# Interface variants of a minibinder against a Ferroplasma PUA domain protein

The target was a PUA domain-containing protein from Ferroplasma, of which the sequence used may be a single domain. Its binding site spanned helices, strands and loops, and combined hydrophobic patches with asparagines and charged side chains.

Target sequence: MSRHILSKKDYRAFMEKLEKFNIDGTSMANIEVETNKKNEVYYFSGKPIFYNGIPTLYLINYLKVKTYNVTVDNGAVPHIMNGSNLFAPGIIEMDMNIKKGDMVFIKNSEGLYIAIGKANEDSDVIMANKKGEAVEILHYLNDRIMKEF

Starting sequence of the 94-residue binder: MYIVDITDKRTGKKYRIKAKNVDQLKAGFMYFKLVMGQEQELKEAMELVEEAAEKALEKIKDPKEREEVKNYGDKPSNVDPEDWPKFFEPVDEQ

Folding the sequences together gives this model.
Amino acid sequence: MSRHILSKKDYRAFMEKLEKFNIDGTSMANIEVETNKKNEVYYFSGKPIFYNGIPTLYLINYLKVKTYNVTVDNGAVPHIMNGSNLFAPGIIEMDMNIKKGDMVFIKNSEGLYIAIGKANEDSDVIMANKKGEAVEILHYLNDRIMKEF
Amino acid sequence: MYIVDITDKRTGKKYRIKAKNVDQLKAGFMYFKLVMGQEQELKEAMELVEEAAEKALEKIKDPKEREEVKNYGDKPSNVDPEDWPKFFEPVDEQ
């Protein structure tokens, strides 16, 4: 297994991967990739920014990605950091364009992104009902991606 | 009682995590991440929190407790999240 800097061709391909999440990564140079039997991980400045097809919190917090944002109240934050899914009562605002199945970027009221997840319903349904699990958490500030890479 | 003092070399600011057991210590580290992640680049904040965890490990002898501190995010803390700030404080500089 080896980590190497992306060629120009592979850099362009990676930027296209990021565009699927509405992420403009062109401010980042010297992106590295490491592939083994289980994982494909992209690195910037020594930290994982894209892990097996998913952006990481290092990436989202570095770029402050503004699309598909979900803002949670401070009471919800520690539960998410303990590995809990996000329940609708903990959401103070969501971007209007979020649809069921979309990848969403979850931040606290101070602007720190603390998790990345998948919406269980459209944002208007979530905000109207204000009950149940709204977002399945896929990656969060205290998980192994943040510590082992 | 565990007391972990850490200095952020970028700013000179000092912080303390105080805990009676490893569950409280984990809560302190989690809160430390939030505070530092809000104040600086996440990469730098995470490096500082890991330094604090390593300092805590120097003081812990029980193998089970050491494993819990090493993997402080893998298992939910039993500490009420509203109490997390109790185990973390800035330290006044002399």

All structures and effects on binding were computed rather than measured. Each mutant was built from and compared with the parent sequence, meaning the best binder up to that point.

## Helix 1 and its junction with helix 2

The L42→K change replaced a leucine in binder helix 2 that lay against target L57, Y58, N61, L141 and M146. In the prediction it seemed to hurt binding, and it was not kept. No reliable complex was obtained, but burying a charge in this largely hydrophobic pocket was probably costly.

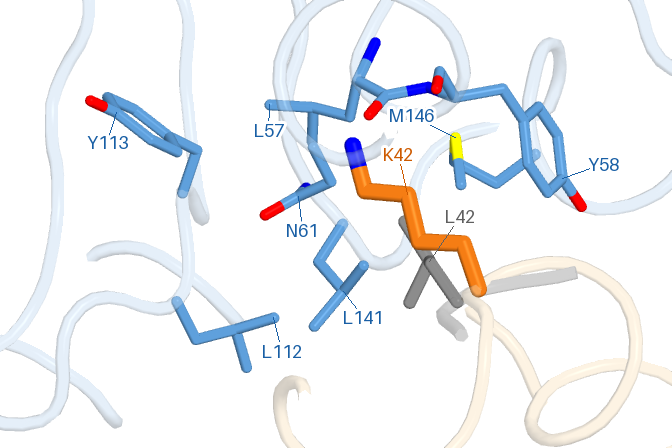
L42→K overlaid on the parent pose near target L57, Y58, N61, L141 and M146, with the old side chain gray, the new one orange and target residues blue. Only one of the repeated predictions is pictured each time, with dashes for its possible hydrogen bonds; the description keeps to bonds found in a majority of the models.

E41→F altered a binder loop glutamate that only grazed target Y62. The computed verdict was worse binding, so E41 stayed. The mutant's placement was uncertain, and the faint original contact did not explain the loss.

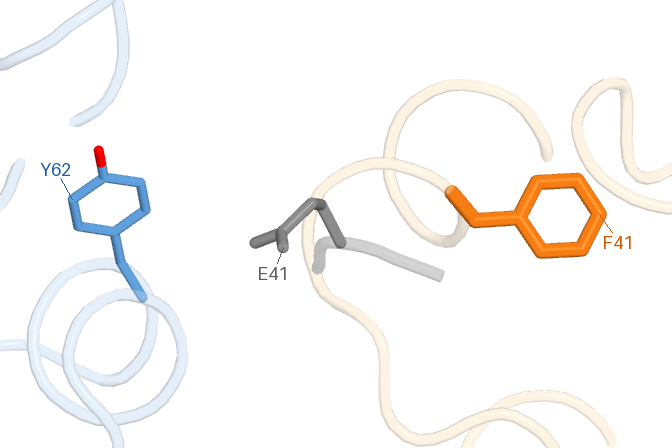
E41→F overlaid on the parent pose, beside target Y62.

Y31→E replaced a tyrosine in binder helix 1 that had no consistent contact with the target. The mutant was predicted to bind far more loosely than the parent sequence and was set aside. It could not be placed reliably. Interface contacts offered no explanation, although the ring may have supported the binder's own fold.

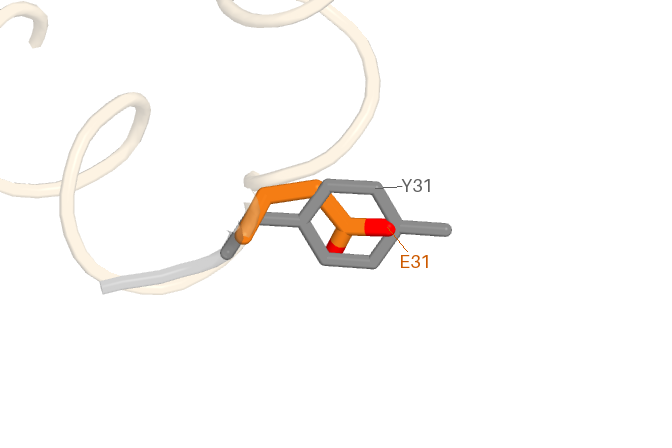
Y31→E overlaid on the parent pose, with no target residue close enough to draw.

L42→Y exchanged the binder leucine in the pocket of target L57, Y58, N61, L141 and M146 for an aromatic residue. What followed for modelled binding was severe impairment, and leucine was retained. The binding mode was unresolved. Together with the lysine result, this suggested a pocket suited to a nonpolar side chain of moderate size.

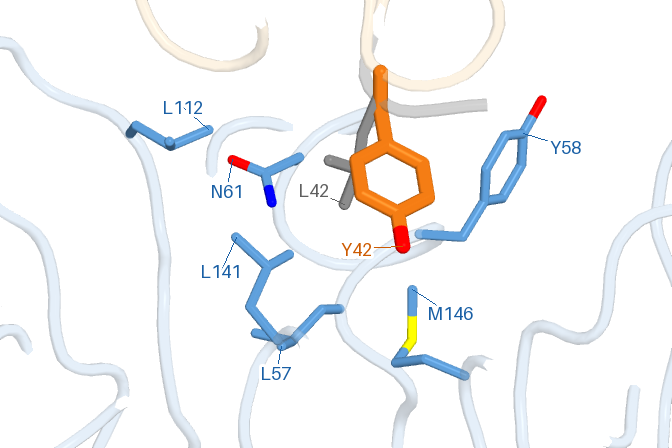
L42→Y among target L57, Y58, N61, L112, L141 and M146.

Q38→M replaced a glutamine in binder helix 1 that hydrogen-bonded to target N108 and rested on E110 and L112. Engineered into the parent sequence, it greatly loosened predicted binding and was dropped. No dependable structure emerged, but methionine lacks the amide that made the hydrogen bond, which may have contributed.

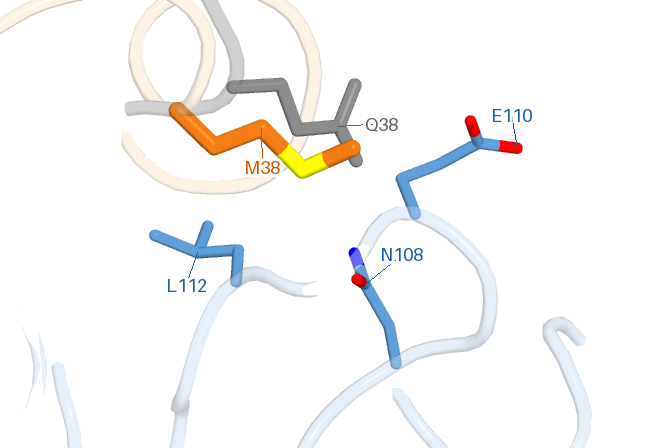
Q38→M overlaid on the parent pose, with target N108, E110 and L112.

## Helix 2 and the region around the loop after helix 3

K70→W and D74→E were made together. Binder K70, in helix 3, only brushed target K147, whereas loop residue D74 formed a salt bridge with it. The pair appeared to hurt computed binding badly, and neither was kept. With no trustworthy complex, the effect of the bulky indole could not be separated from that of the longer acid.

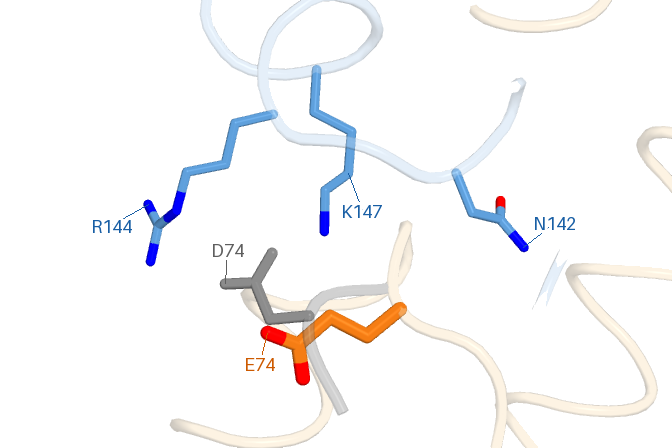
D74→E from the double mutant, overlaid on the parent pose near target N142, R144 and K147.

K43→A shortened a lysine in binder helix 2 that lay against target K47. The prediction called for better binding, and this mutant became the parent sequence. A43 touched target Y58 as well as K47. Removing a positive charge beside a target lysine plausibly relieved repulsion, and the small methyl group may have fitted more easily.

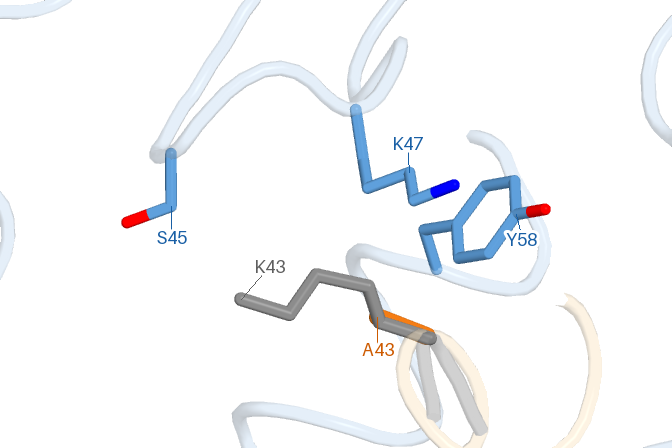
K43→A with target S45, K47 and Y58.

A43→L enlarged the binder alanine that touched target K47 and Y58, while P76→Y replaced a loop proline in marginal contact with target N82. This mutant was expected to bind far more loosely than the parent sequence and was discarded. L43 kept only K47, and Y76 still scarcely reached N82. Binder D74 switched its salt bridge from target K147 to R144, and binder K33 gained packing against target N142, while binder M30 and K75 lost target M81 and N82, respectively. Added bulk may have shifted the binder, but neither change was tested alone.

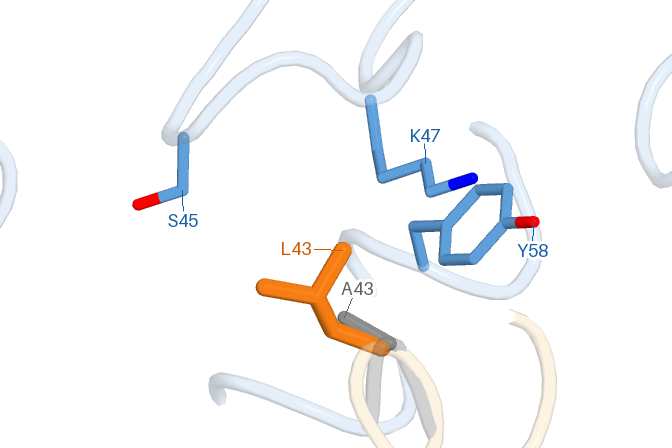
A43→L from the double mutant, with target S45, K47 and Y58.

P76→I changed only the binder proline at the edge of target N82. No net effect on predicted binding followed, so proline remained. Backbone hydrogen bonds appeared from binder I76 to target N82 and from binder K70 to target K147. These perhaps offset the loss of the binder's D74 salt bridge and of its M30 contact with target M81.

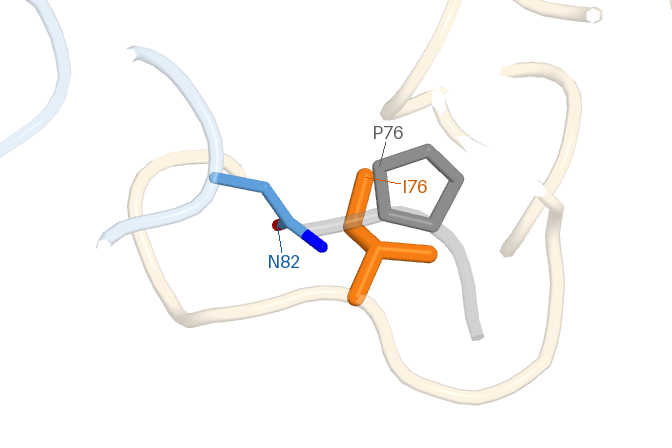
P76→I beside target N82.

## The target-facing side of helix 1

L34→P and L42→G removed two binder leucines, the first resting on target V77 and M81 and the second on target L57, Y58, N61, L141 and M146. Introduced into the parent sequence, they sharply weakened modelled binding and were not carried forward. The mutant had no well-defined placement. Both changes reduce hydrophobic surface and tend to destabilize helices, so either could have been responsible.

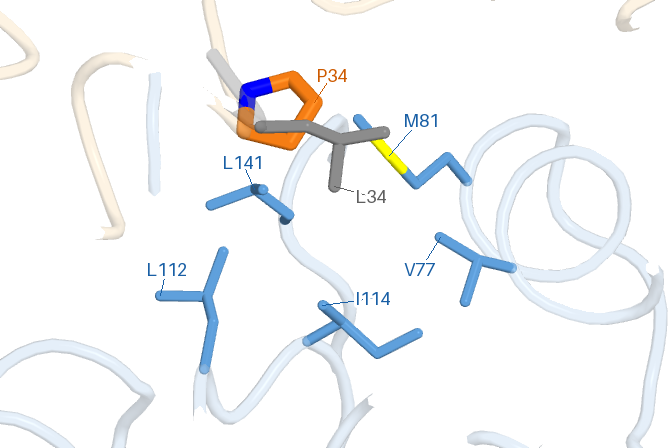
L34→P from the double mutant, overlaid on the parent pose near target V77, M81, L112, I114 and L141.

L34→F put an aromatic ring at the binder position that met target V77 and M81. It seemed to do great harm to predicted binding, and L34 stayed. The complex could not be modelled with confidence. Since the side chain remained hydrophobic, its size or shape was the likelier problem.

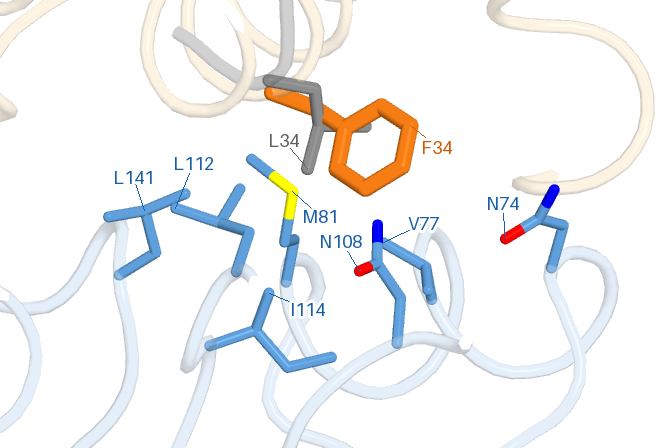
L34→F among target V77, M81, L112, I114 and L141.

L34→I, at the same contact with target V77 and M81, was paired with D74→N, which neutralized the binder's salt-bridge partner for target K147. The computed verdict was essentially no difference, leaving the parent sequence unchanged. I34 kept both contacts, whereas N74 hardly reached K147. Binder K70 gained a backbone hydrogen bond to K147, and binder M30 and K75 lost target M81 and N82, respectively. Unless the changes compensated for each other, position 34 accepted a leucine isomer and the salt bridge was dispensable.

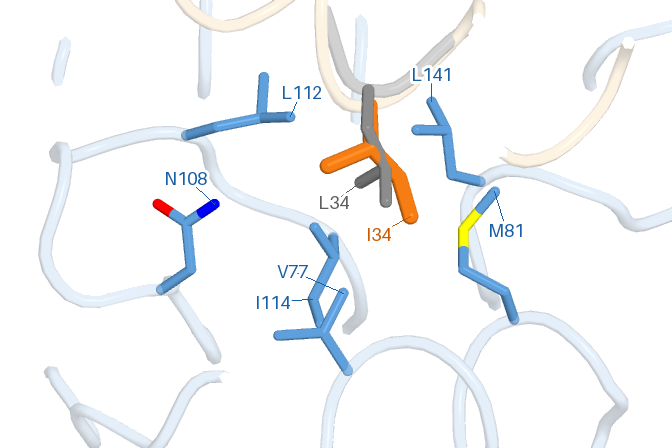
L34→I from the double mutant, among target V77, M81, L112, I114 and L141.

Q38→L replaced the binder glutamine that bonded to target N108 and lay against E110 and L112. The mutant was predicted to be a looser binder than the parent sequence and was not adopted. L38 preserved the packing but lost the hydrogen bond, suggesting, as methionine had, that an amide suited this partly polar patch. Elsewhere, binder K70 and S77 gained backbone hydrogen bonds to target K147 and N82, while binder M30, D74 and K75 lost their respective interactions with target M81, K147 and N82.

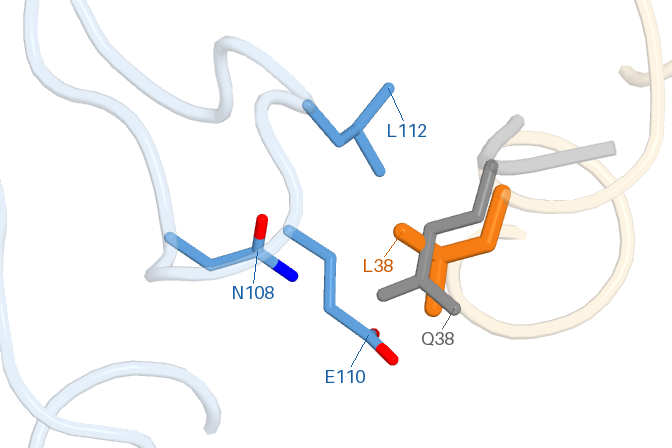
Q38→L with target N108, E110 and L112.

## Around the target's C-terminal segment

Y72→E substituted an acid for the binder loop tyrosine that leaned on target K147. The consequence for computed binding was a large impairment, and the change was rejected. Despite its complementary charge, E72 made no persistent target contact, and binder K75 lost target N82. The ring probably supplied packing that a carboxylate could not.

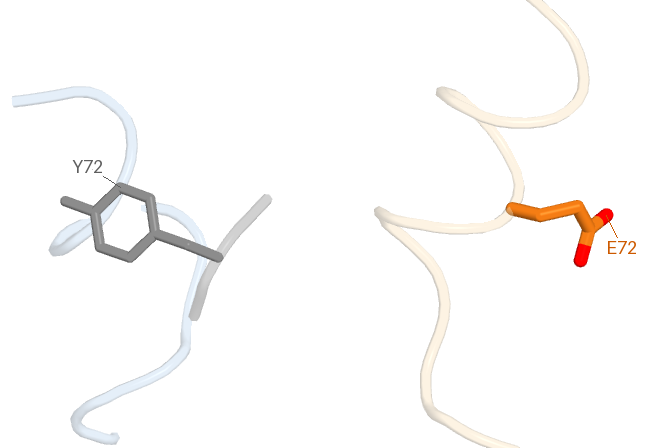
Y72→E with the parent binder overlaid on the mutant pose and no target residue close enough to draw.

K33→A truncated a lysine in binder helix 1 that touched target M81 and hydrogen-bonded to N142. Built into the parent sequence, it greatly tightened predicted binding and was carried forward. A33 sat against target L141 and N142. Binder M46 and Y72 also gained packing against N142, and binder G73 formed a backbone hydrogen bond to target Y140. Removing the long side chain apparently let this target loop settle closer, outweighing the loss of the binder's Q38 bond to N108 and its K75 contact with N82.

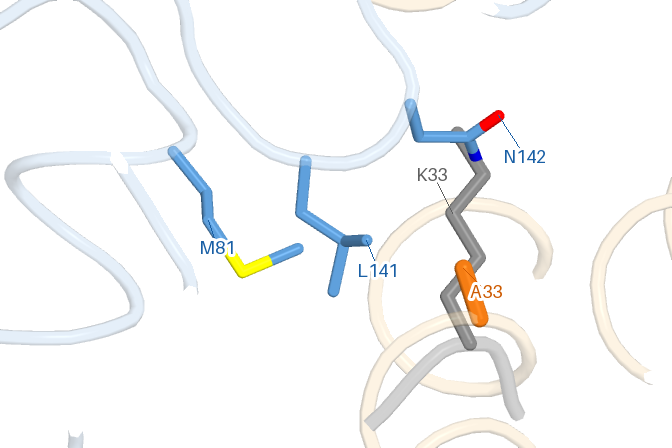
K33→A with target M81, L141 and N142.

M46→L and Y72→H were combined. In the parent sequence, M46 of helix 2 contacted target Y58, N142 and M146, while Y72 lay against target N142 and K147 and hydrogen-bonded to both. The pair seemed to help modelled binding, and both were kept. L46 retained the methionine's partners, and H72 retained both hydrogen bonds and the K147 packing. Binder Q38 regained its bond to target N108 and binder E47 formed a salt bridge with target K47, although binder A33 lost target L141. The more compact side chains may have improved the overall fit, but neither could be credited alone.

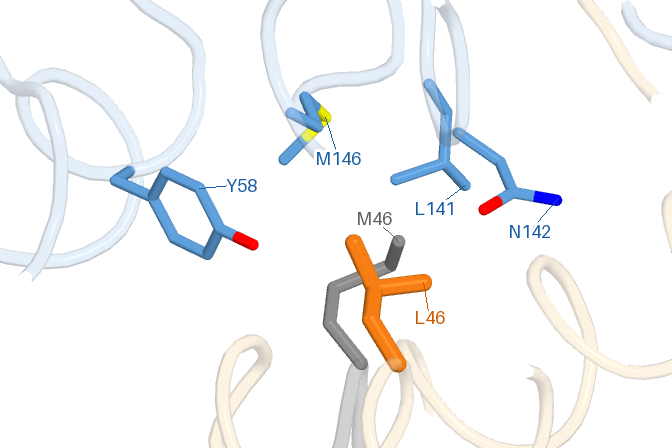
M46→L from the double mutant, with target Y58, L141, N142 and M146.

## The interface as a whole

The best design carried K33→A, K43→A, M46→L and Y72→H. Its interface was modelled with confidence, and its predicted binding was far better than that of the starting sequence.

Final sequence: MYIVDITDKRTGKKYRIKAKNVDQLKAGFMYFALVMGQEQELAEALELVEEAAEKALEKIKDPKEREEVKNHGDKPSNVDPEDWPKFFEPVDEQ

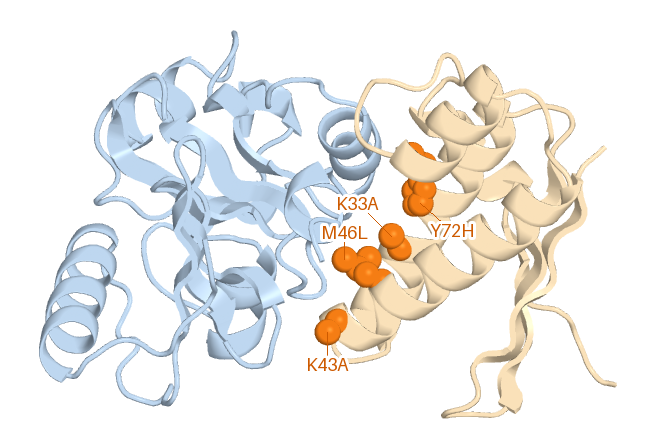
The final complex, with the target pale blue, the binder pale orange and side chains that differ from the start shown as orange spheres.

The predictions favored medium-sized aliphatic side chains at the binder's hydrophobic contacts: leucine or isoleucine at 34 against target V77 and M81, leucine at 42 in the pocket around target Y58 and L141, and leucine or methionine at 46. Binder M30, P81 and W84, which were not varied, added packing around target P78 and M81. Alanine was preferred to lysine at 43, beside target K47, and especially at 33, facing target N142. Glutamine suited position 38, near target N108, and position 72 was best served by a ring able to hydrogen-bond to target N142 and rest on K147.

The predictions disfavored lysine at 42, aromatic residues at 34, 41 or 42, nonpolar replacements at 38, and glutamate at 31 or 72. Proline and glycine in the contact helices, and added bulk at 43 or 70, also fared poorly, although each was examined only alongside another change.